User: What surface does this 68-residue minibinder cover on the type-1 glutamine amidotransferase domain of the Clostridium acetobutylicum carbamoyl phosphate synthase small chain?

Target: KVAVMDFGIKNDIIENLKERQCDITIFPYDTDYNEILNINPDGIFLSNGPGDPKSIPEAIENVKKLIGKRPMFGICLGHQIIALASGGNTYKLKYGHRGGNHGIYDVQRDKAYITAQNHGYAVDEESVLENGMIITHRNLNDGTVEGMKHKSIPLFSVQFHPEGAPGPTDTTYLFDQFVNL

Starting binder: DPERNRRVMALTARNVRLYKEAVAAGPQAADQFERDHNKVKAQLVEIDPGWGPIMDVVLANRLAIIRQ

Co-folded model of the target and the binder:
Amino acid sequence: KVAVMDFGIKNDIIENLKERQCDITIFPYDTDYNEILNINPDGIFLSNGPGDPKSIPEAIENVKKLIGKRPMFGICLGHQIIALASGGNTYKLKYGHRGGNHGIYDVQRDKAYITAQNHGYAVDEESVLENGMIITHRNLNDGTVEGMKHKSIPLFSVQFHPEGAPGPTDTTYLFDQFVNL
Amino acid sequence: DPERNRRVMALTARNVRLYKEAVAAGPQAADQFERDHNKVKAQLVEIDPGWGPIMDVVLANRLAIIRQ
Repeated sequence: KVAVMDFGIKNDIIENLKERQCDITIFPYDTDYNEILNINPDGIFLSNGPGDPKSIPEAIENVKKLIGKRPMFGICLGHQIIALASGGNTYKLKYGHRGGNHGIYDVQRDKAYITAQNHGYAVDEESVLENGMIITHRNLNDGTVEGMKHKSIPLFSVQFHPEGAPGPTDTTYLFDQFVNL
Repeated sequence: DPERNRRVMALTARNVRLYKEAVAAGPQAADQFERDHNKVKAQLVEIDPGWGPIMDVVLANRLAIIRQ
């Protein structure tokens, strides 16, 4: 059972979760954290979405309450909300990352991938390191954070879109990683 | 292999620094940056040939930015 916080979730993300036998319950992004916990989910997923993550403080506050309660995975905007909720920060990119041809390095797998990205904000590396995170993926162009995990709780997130559509699908292993948490 | 991972991280960090310097210098730095990028690419390819195509994509994206 997976609870989804919906910030504008792409259909292919839903498809990737369903392919892995996830029983999905979708909540509006402003749903109170207690309502989410009341369905007793096995994991919580924070979706992609548009805009500045700082513009939705109610989501940040709810995610603060959820971190550590259940395994958690976030993509794109979800990755940025997790950073803010953990006490970290985000910043606006000068050029943005857009297109299906952005290189990233997965530190733990020691492997580079070409990814699909569409975002104007990034997570501040030092701010999340100070708040219990480890950097798992880096942008090969400018060194920005592309993925992180928590040192001790089952929580990780990525900035790029592993589901593709459009774009590369070489990183869908991250959905398997989530369901195995 | 931790030593291999550390070498890769050092090379990619150096490559990012070269890129940022080229952006700061402006479009006229594009040709020198391409040469410097390709030196780092060669060292990554020596570790694993799979880096070649990846770094070609990275270079193209970076040159587009530098030349603006």

Reply: Its first and third helices cover target strands bearing Tyr105, Asp110 and Ala112 to Ile114, plus nearby loops, notably Leu140 to Gly143. Every residue numbered above 68 here is the target's; the rest are the binder's. All structures and binding effects described are predicted, not measured.

User: Binder Asn5 hydrogen-bonds to target Tyr105 and the Val107 backbone. What does glutamine in place of Asn5 do?

Reply: The substitution is computed to be favorable and is carried forward. Gln5 keeps both hydrogen bonds and also rests against Asp110, probably thanks to its extra methylene.

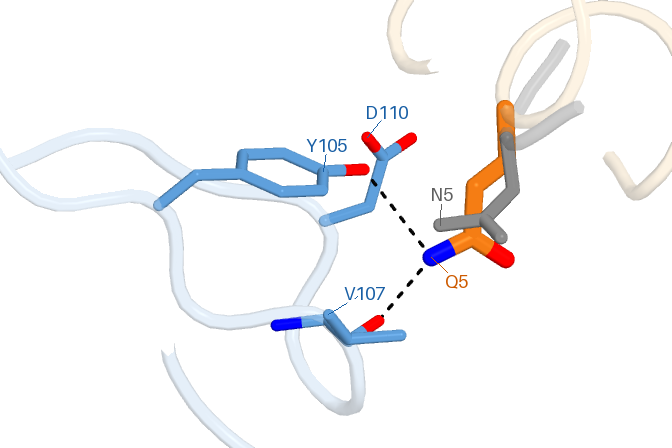
Glutamine (orange) in place of Asn5 (gray), with target Tyr105, Val107 and Asp110 in blue. Only one of the repeated predictions is pictured each time, with dashes for its possible hydrogen bonds; the discussion ignores those that don't recur across predictions.

User: Ile54 lies against Ala112, Tyr113 and Ile114. What about tryptophan in place of Ile54?

Reply: This mutant greatly underperforms the best design so far in silico. No reliable binding arrangement emerges; the indole may be too bulky for this strand surface.

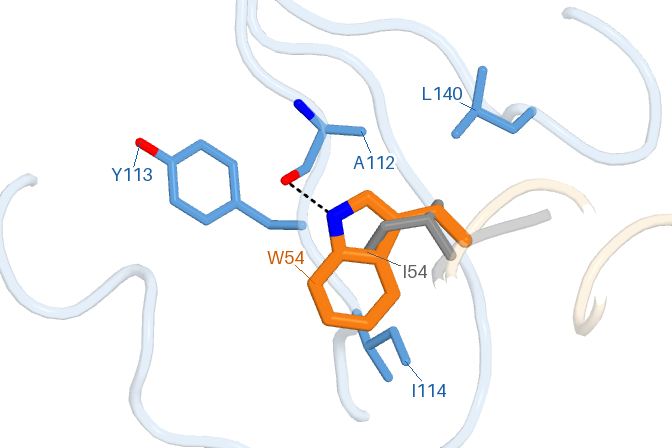
Tryptophan in place of Ile54, near target Ala112, Tyr113, Ile114 and Leu140.

User: And serine in place of Gly50, which has no consistent target contact?

Reply: It is predicted to be neutral, so glycine stays. Serine finds no lasting partner on the target either, which probably explains the indifference.

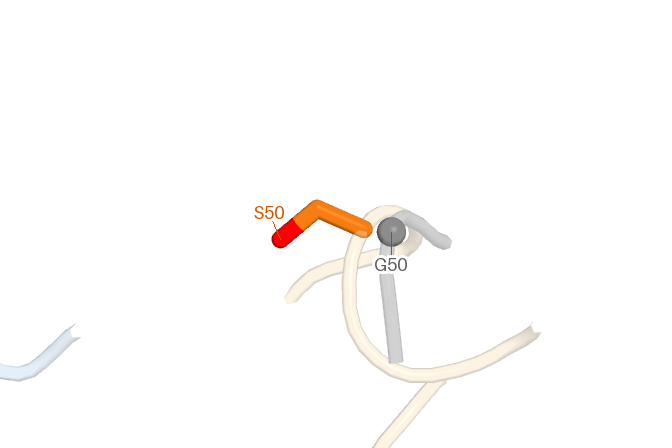
Serine in place of Gly50, with no target residue close enough to draw.

User: Val8 sits against Tyr105. How does lysine in place of Val8 fare?

Reply: It performs about equally in silico and is not kept. Lys8 forms a salt bridge with Asp110, and Arg4 regains the one it made there in the starting design. These may offset the lost packing against Tyr105.

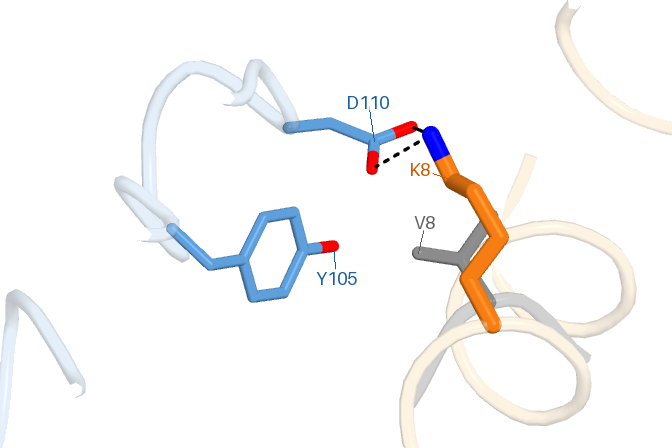
Lysine in place of Val8, beside target Tyr105 and Asp110.

User: Val16 meets the loop at Asp142 and Gly143. What happens with arginine in place of Val16?

Reply: That is computed to be unfavorable. Arg16 keeps those contacts and adds Asn141, but forms no salt bridge with Asp142. Confining a long, charged chain without a partner may cost more than the added contact returns.

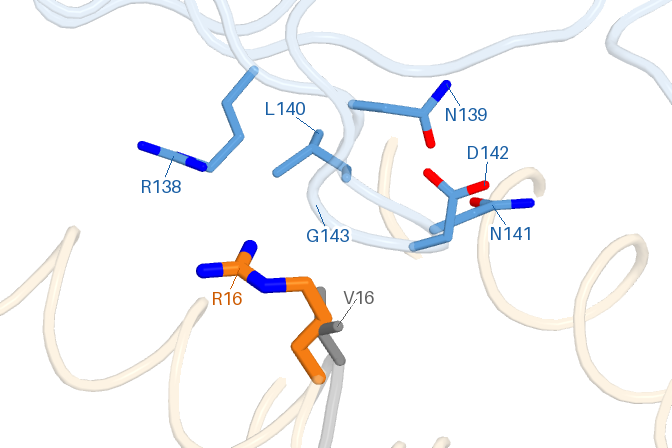
Arginine in place of Val16, along target Arg138 to Gly143.

User: What about asparagine in place of Val16, against the same loop?

Reply: It is predicted to be strongly deleterious, and the binder cannot be placed with confidence. Asparagine is close to valine in size, so its polarity or different shape may be responsible.

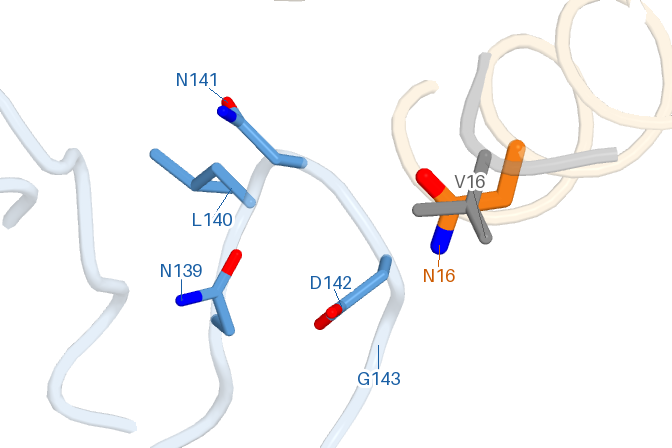
Asparagine in place of Val16, along target Asn139 to Gly143.

User: And tyrosine in place of Val16 at that loop contact?

Reply: This mutant underperforms by a wide margin in silico. Its docking is uncertain, but a large ring plausibly cannot fit where valine approaches Gly143.

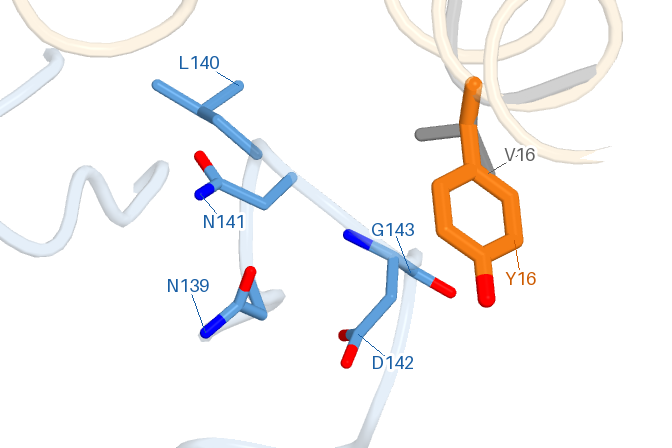
Tyrosine in place of Val16, overlaid on the earlier design's pose, with target Asn139 to Gly143.

User: Asn61 hydrogen-bonds to both the backbone and side chain of Asn101. What does lysine in place of Asn61 do?

Reply: The predicted effect is neutral, and Asn61 stays. Lysine loses the backbone bond, keeps the other, and lies along Asn101 and His102, apparently an even trade.

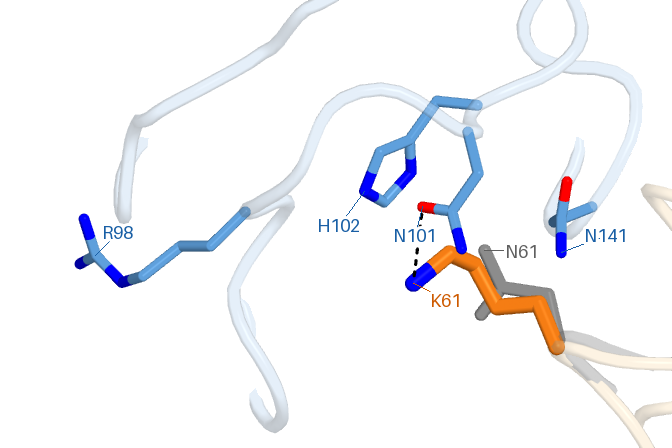
Lysine in place of Asn61, near target Arg98, Asn101, His102 and Asn141.

User: Back at the contact with Asp142 and Gly143, how does aspartate in place of Val16 fare?

Reply: It is computed to be unfavorable. Asp16 only grazes Leu140, while Thr12 loses Leu140, Val58 loses Asn141, and Asn61 loses a hydrogen bond to Asn101. Repulsion from Asp142 may shift the binder. Compact and nonpolar seems best here, though the contacts don't explain why asparagine fares worse than aspartate.

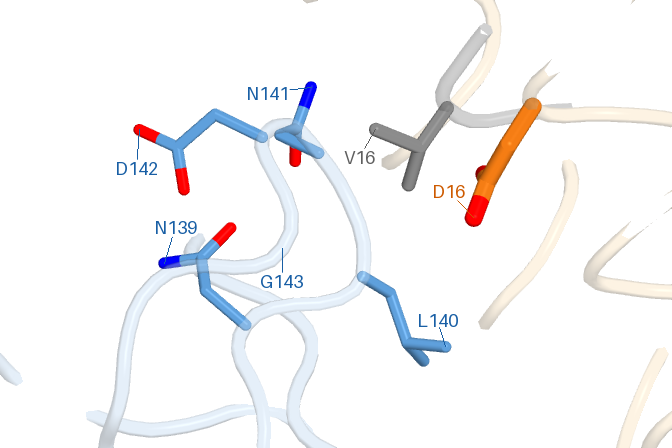
Aspartate in place of Val16, along target Asn139 to Gly143.

User: What about glutamine in place of Val8, the neighbor of Tyr105?

Reply: The mutant underperforms in silico. Gln8 trades Tyr105 for a hydrogen bond to Asp110, Arg4 regains its salt bridge, and Lys20 touches Asp142. A neutral amide perhaps repays the lost packing less fully than lysine's charge does.

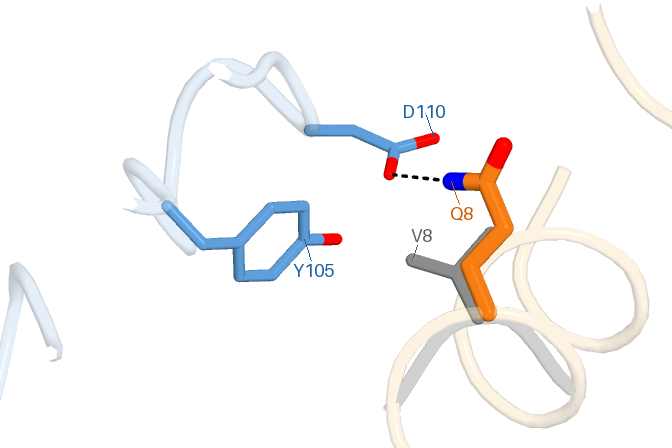
Glutamine in place of Val8, beside target Tyr105 and Asp110.

User: Met9 also leans on Tyr105. What follows from tryptophan in place of Met9?

Reply: The substitution is predicted to be deleterious. Trp9 contacts Arg138 instead, and Gln5 loses its hydrogen bond to Tyr105. Although Arg4 pairs with Asp110 again, the losses around the tyrosine likely matter more.

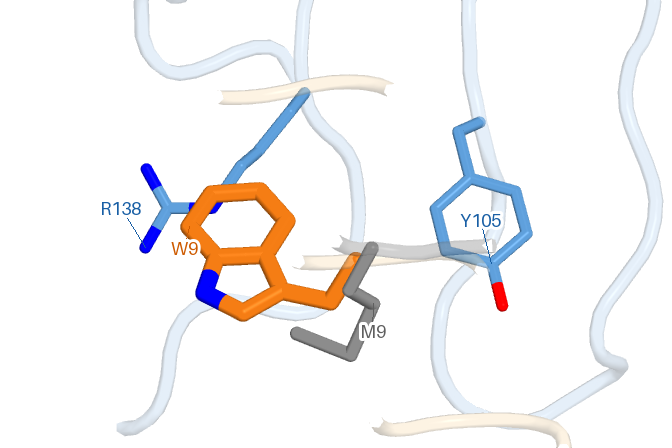
Tryptophan in place of Met9, with target Tyr105 and Arg138.

User: How about phenylalanine in place of Ile54, on the Ala112 to Ile114 strand?

Reply: It is computed to be highly unfavorable, with no trustworthy model of the complex. Together with tryptophan, this suggests that the site accommodates a branched aliphatic chain better than a rigid ring.

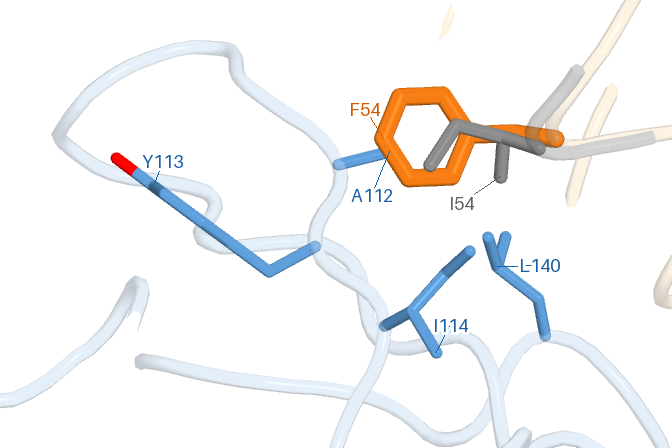
Phenylalanine in place of Ile54, near target Ala112, Tyr113, Ile114 and Leu140.

User: Val58 nestles against Leu140 and Asn141. What does leucine in place of Val58 do?

Reply: It underperforms severely in silico, leaving the binder's position unresolved. Leucine is also hydrophobic, so its extra carbon or different branching is the likely problem.

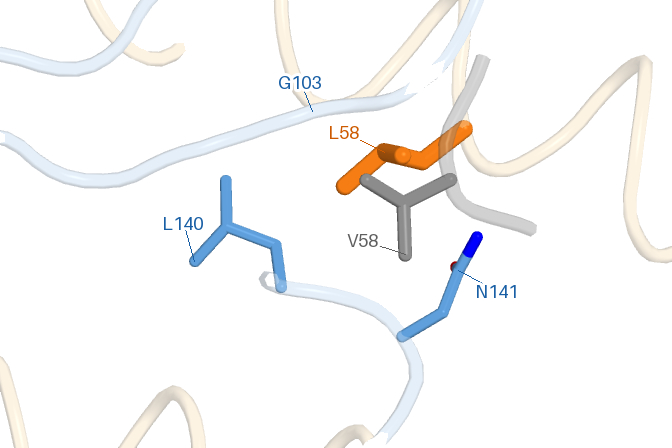
Leucine in place of Val58, near target Gly103, Leu140 and Asn141.

User: And methionine in place of Val58, facing the same pair?

Reply: This too is predicted to be strongly deleterious. No dependable contacts can be read, but flexibility apparently cannot make up for added length.

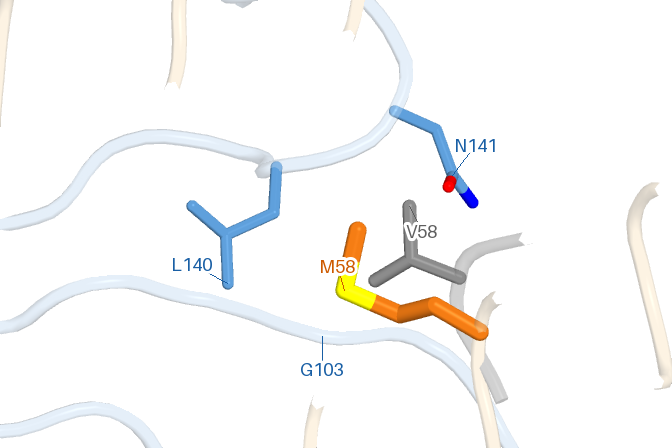
Methionine in place of Val58, near target Gly103, Leu140 and Asn141.

User: What about glutamate in place of Val58, beside Leu140 and Asn141?

Reply: It is computed to be very unfavorable, again without a settled binding geometry. Glutamate is also longer than valine, and burying its charge beside Leu140 could add a penalty.

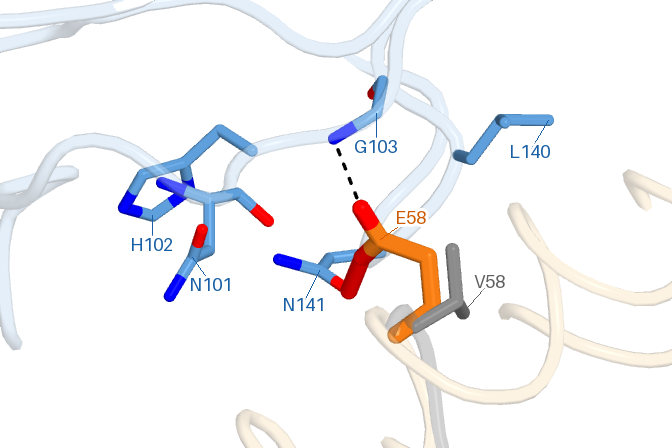
Glutamate in place of Val58, with target Asn101 to Gly103, Leu140 and Asn141.

User: Arg62 hydrogen-bonds to the backbones of Leu140 and Asn141 and lies against Asn141. How does threonine in place of Arg62 fare?

Reply: It greatly outperforms the best design so far in silico and is kept alongside Gln5. Thr62 hydrogen-bonds to Asn141, the Val58 backbone gains a hydrogen bond to that same residue, and Tyr19 reaches Asp142. The shorter side chain may let the loop settle closer to both helices.

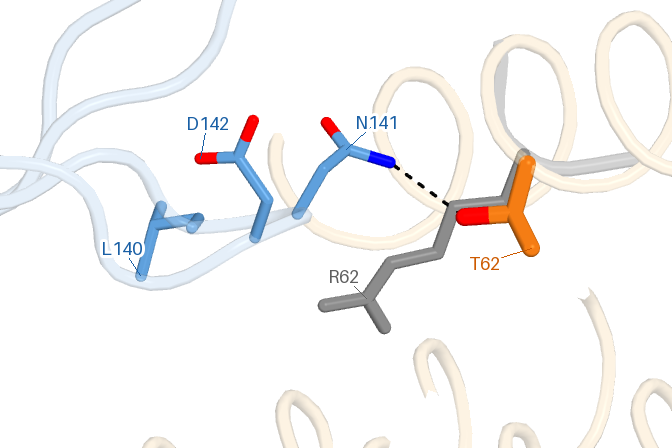
Threonine in place of Arg62, beside target Leu140, Asn141 and Asp142.

User: Gln5 hydrogen-bonds to Tyr105 and the Val107 backbone and touches Asp110. What does leucine in place of Gln5 do?

Reply: Against the Thr62 design, it is predicted to be deleterious. Leu5 merely rests on Tyr105, and its side chain cannot hydrogen-bond, which suggests that the amide matters here.

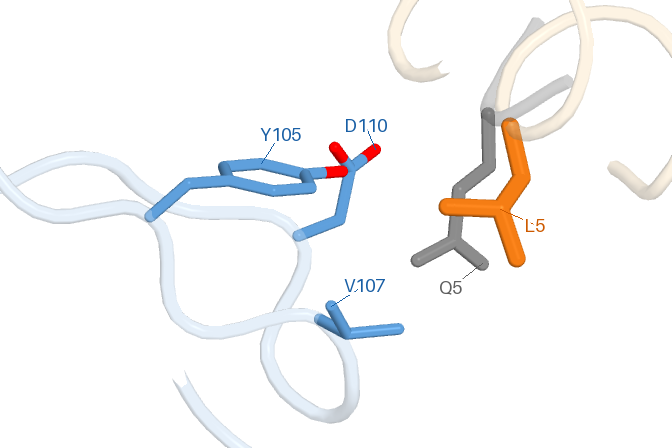
Leucine in place of Gln5, with target Tyr105, Val107 and Asp110.

User: Which design is best overall?

Reply: The one with glutamine in place of Asn5 and threonine in place of Arg62. It far outperforms the starting binder in silico, and its interface is confidently predicted.

Final binder: DPERQRRVMALTARNVRLYKEAVAAGPQAADQFERDHNKVKAQLVEIDPGWGPIMDVVLANTLAIIRQ

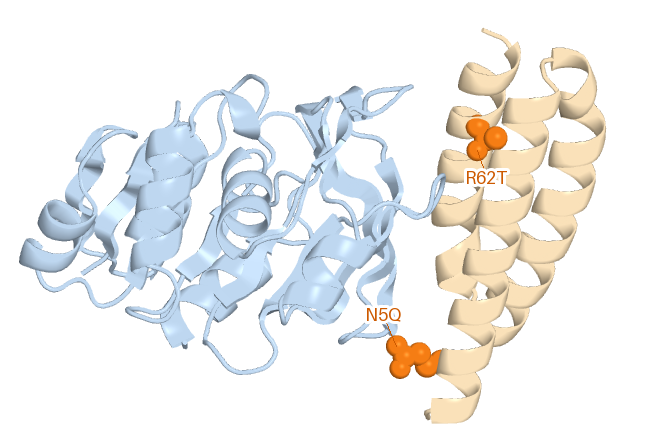
The final complex, with the target pale blue, the binder pale orange, and binder Gln5 and Thr62 as orange spheres.

User: What does this target want from a binder?

Reply: The predictions favor a closely fitted nonpolar center: Val16 against target Asp142 and Gly143, Ile54 on Ala112 to Ile114, and Val58 against Leu140 and Asn141. Around it, they favor hydrogen-bonding side chains of suitable reach, glutamine at position 5 and threonine at 62, with Val8 and Met9 covering target Tyr105. Binder Thr12, Tyr19, Trp51, Val57 and Ile65 also line the interface, though no mutant tests them. Serine at 50 and lysine at 8 or 61 are tolerated without predicted gain.

The predictions disfavor aromatic rings at 54, longer side chains at 58, polar, charged or bulky ones at 16, glutamine at 8, tryptophan at 9, and giving up the amide at 5.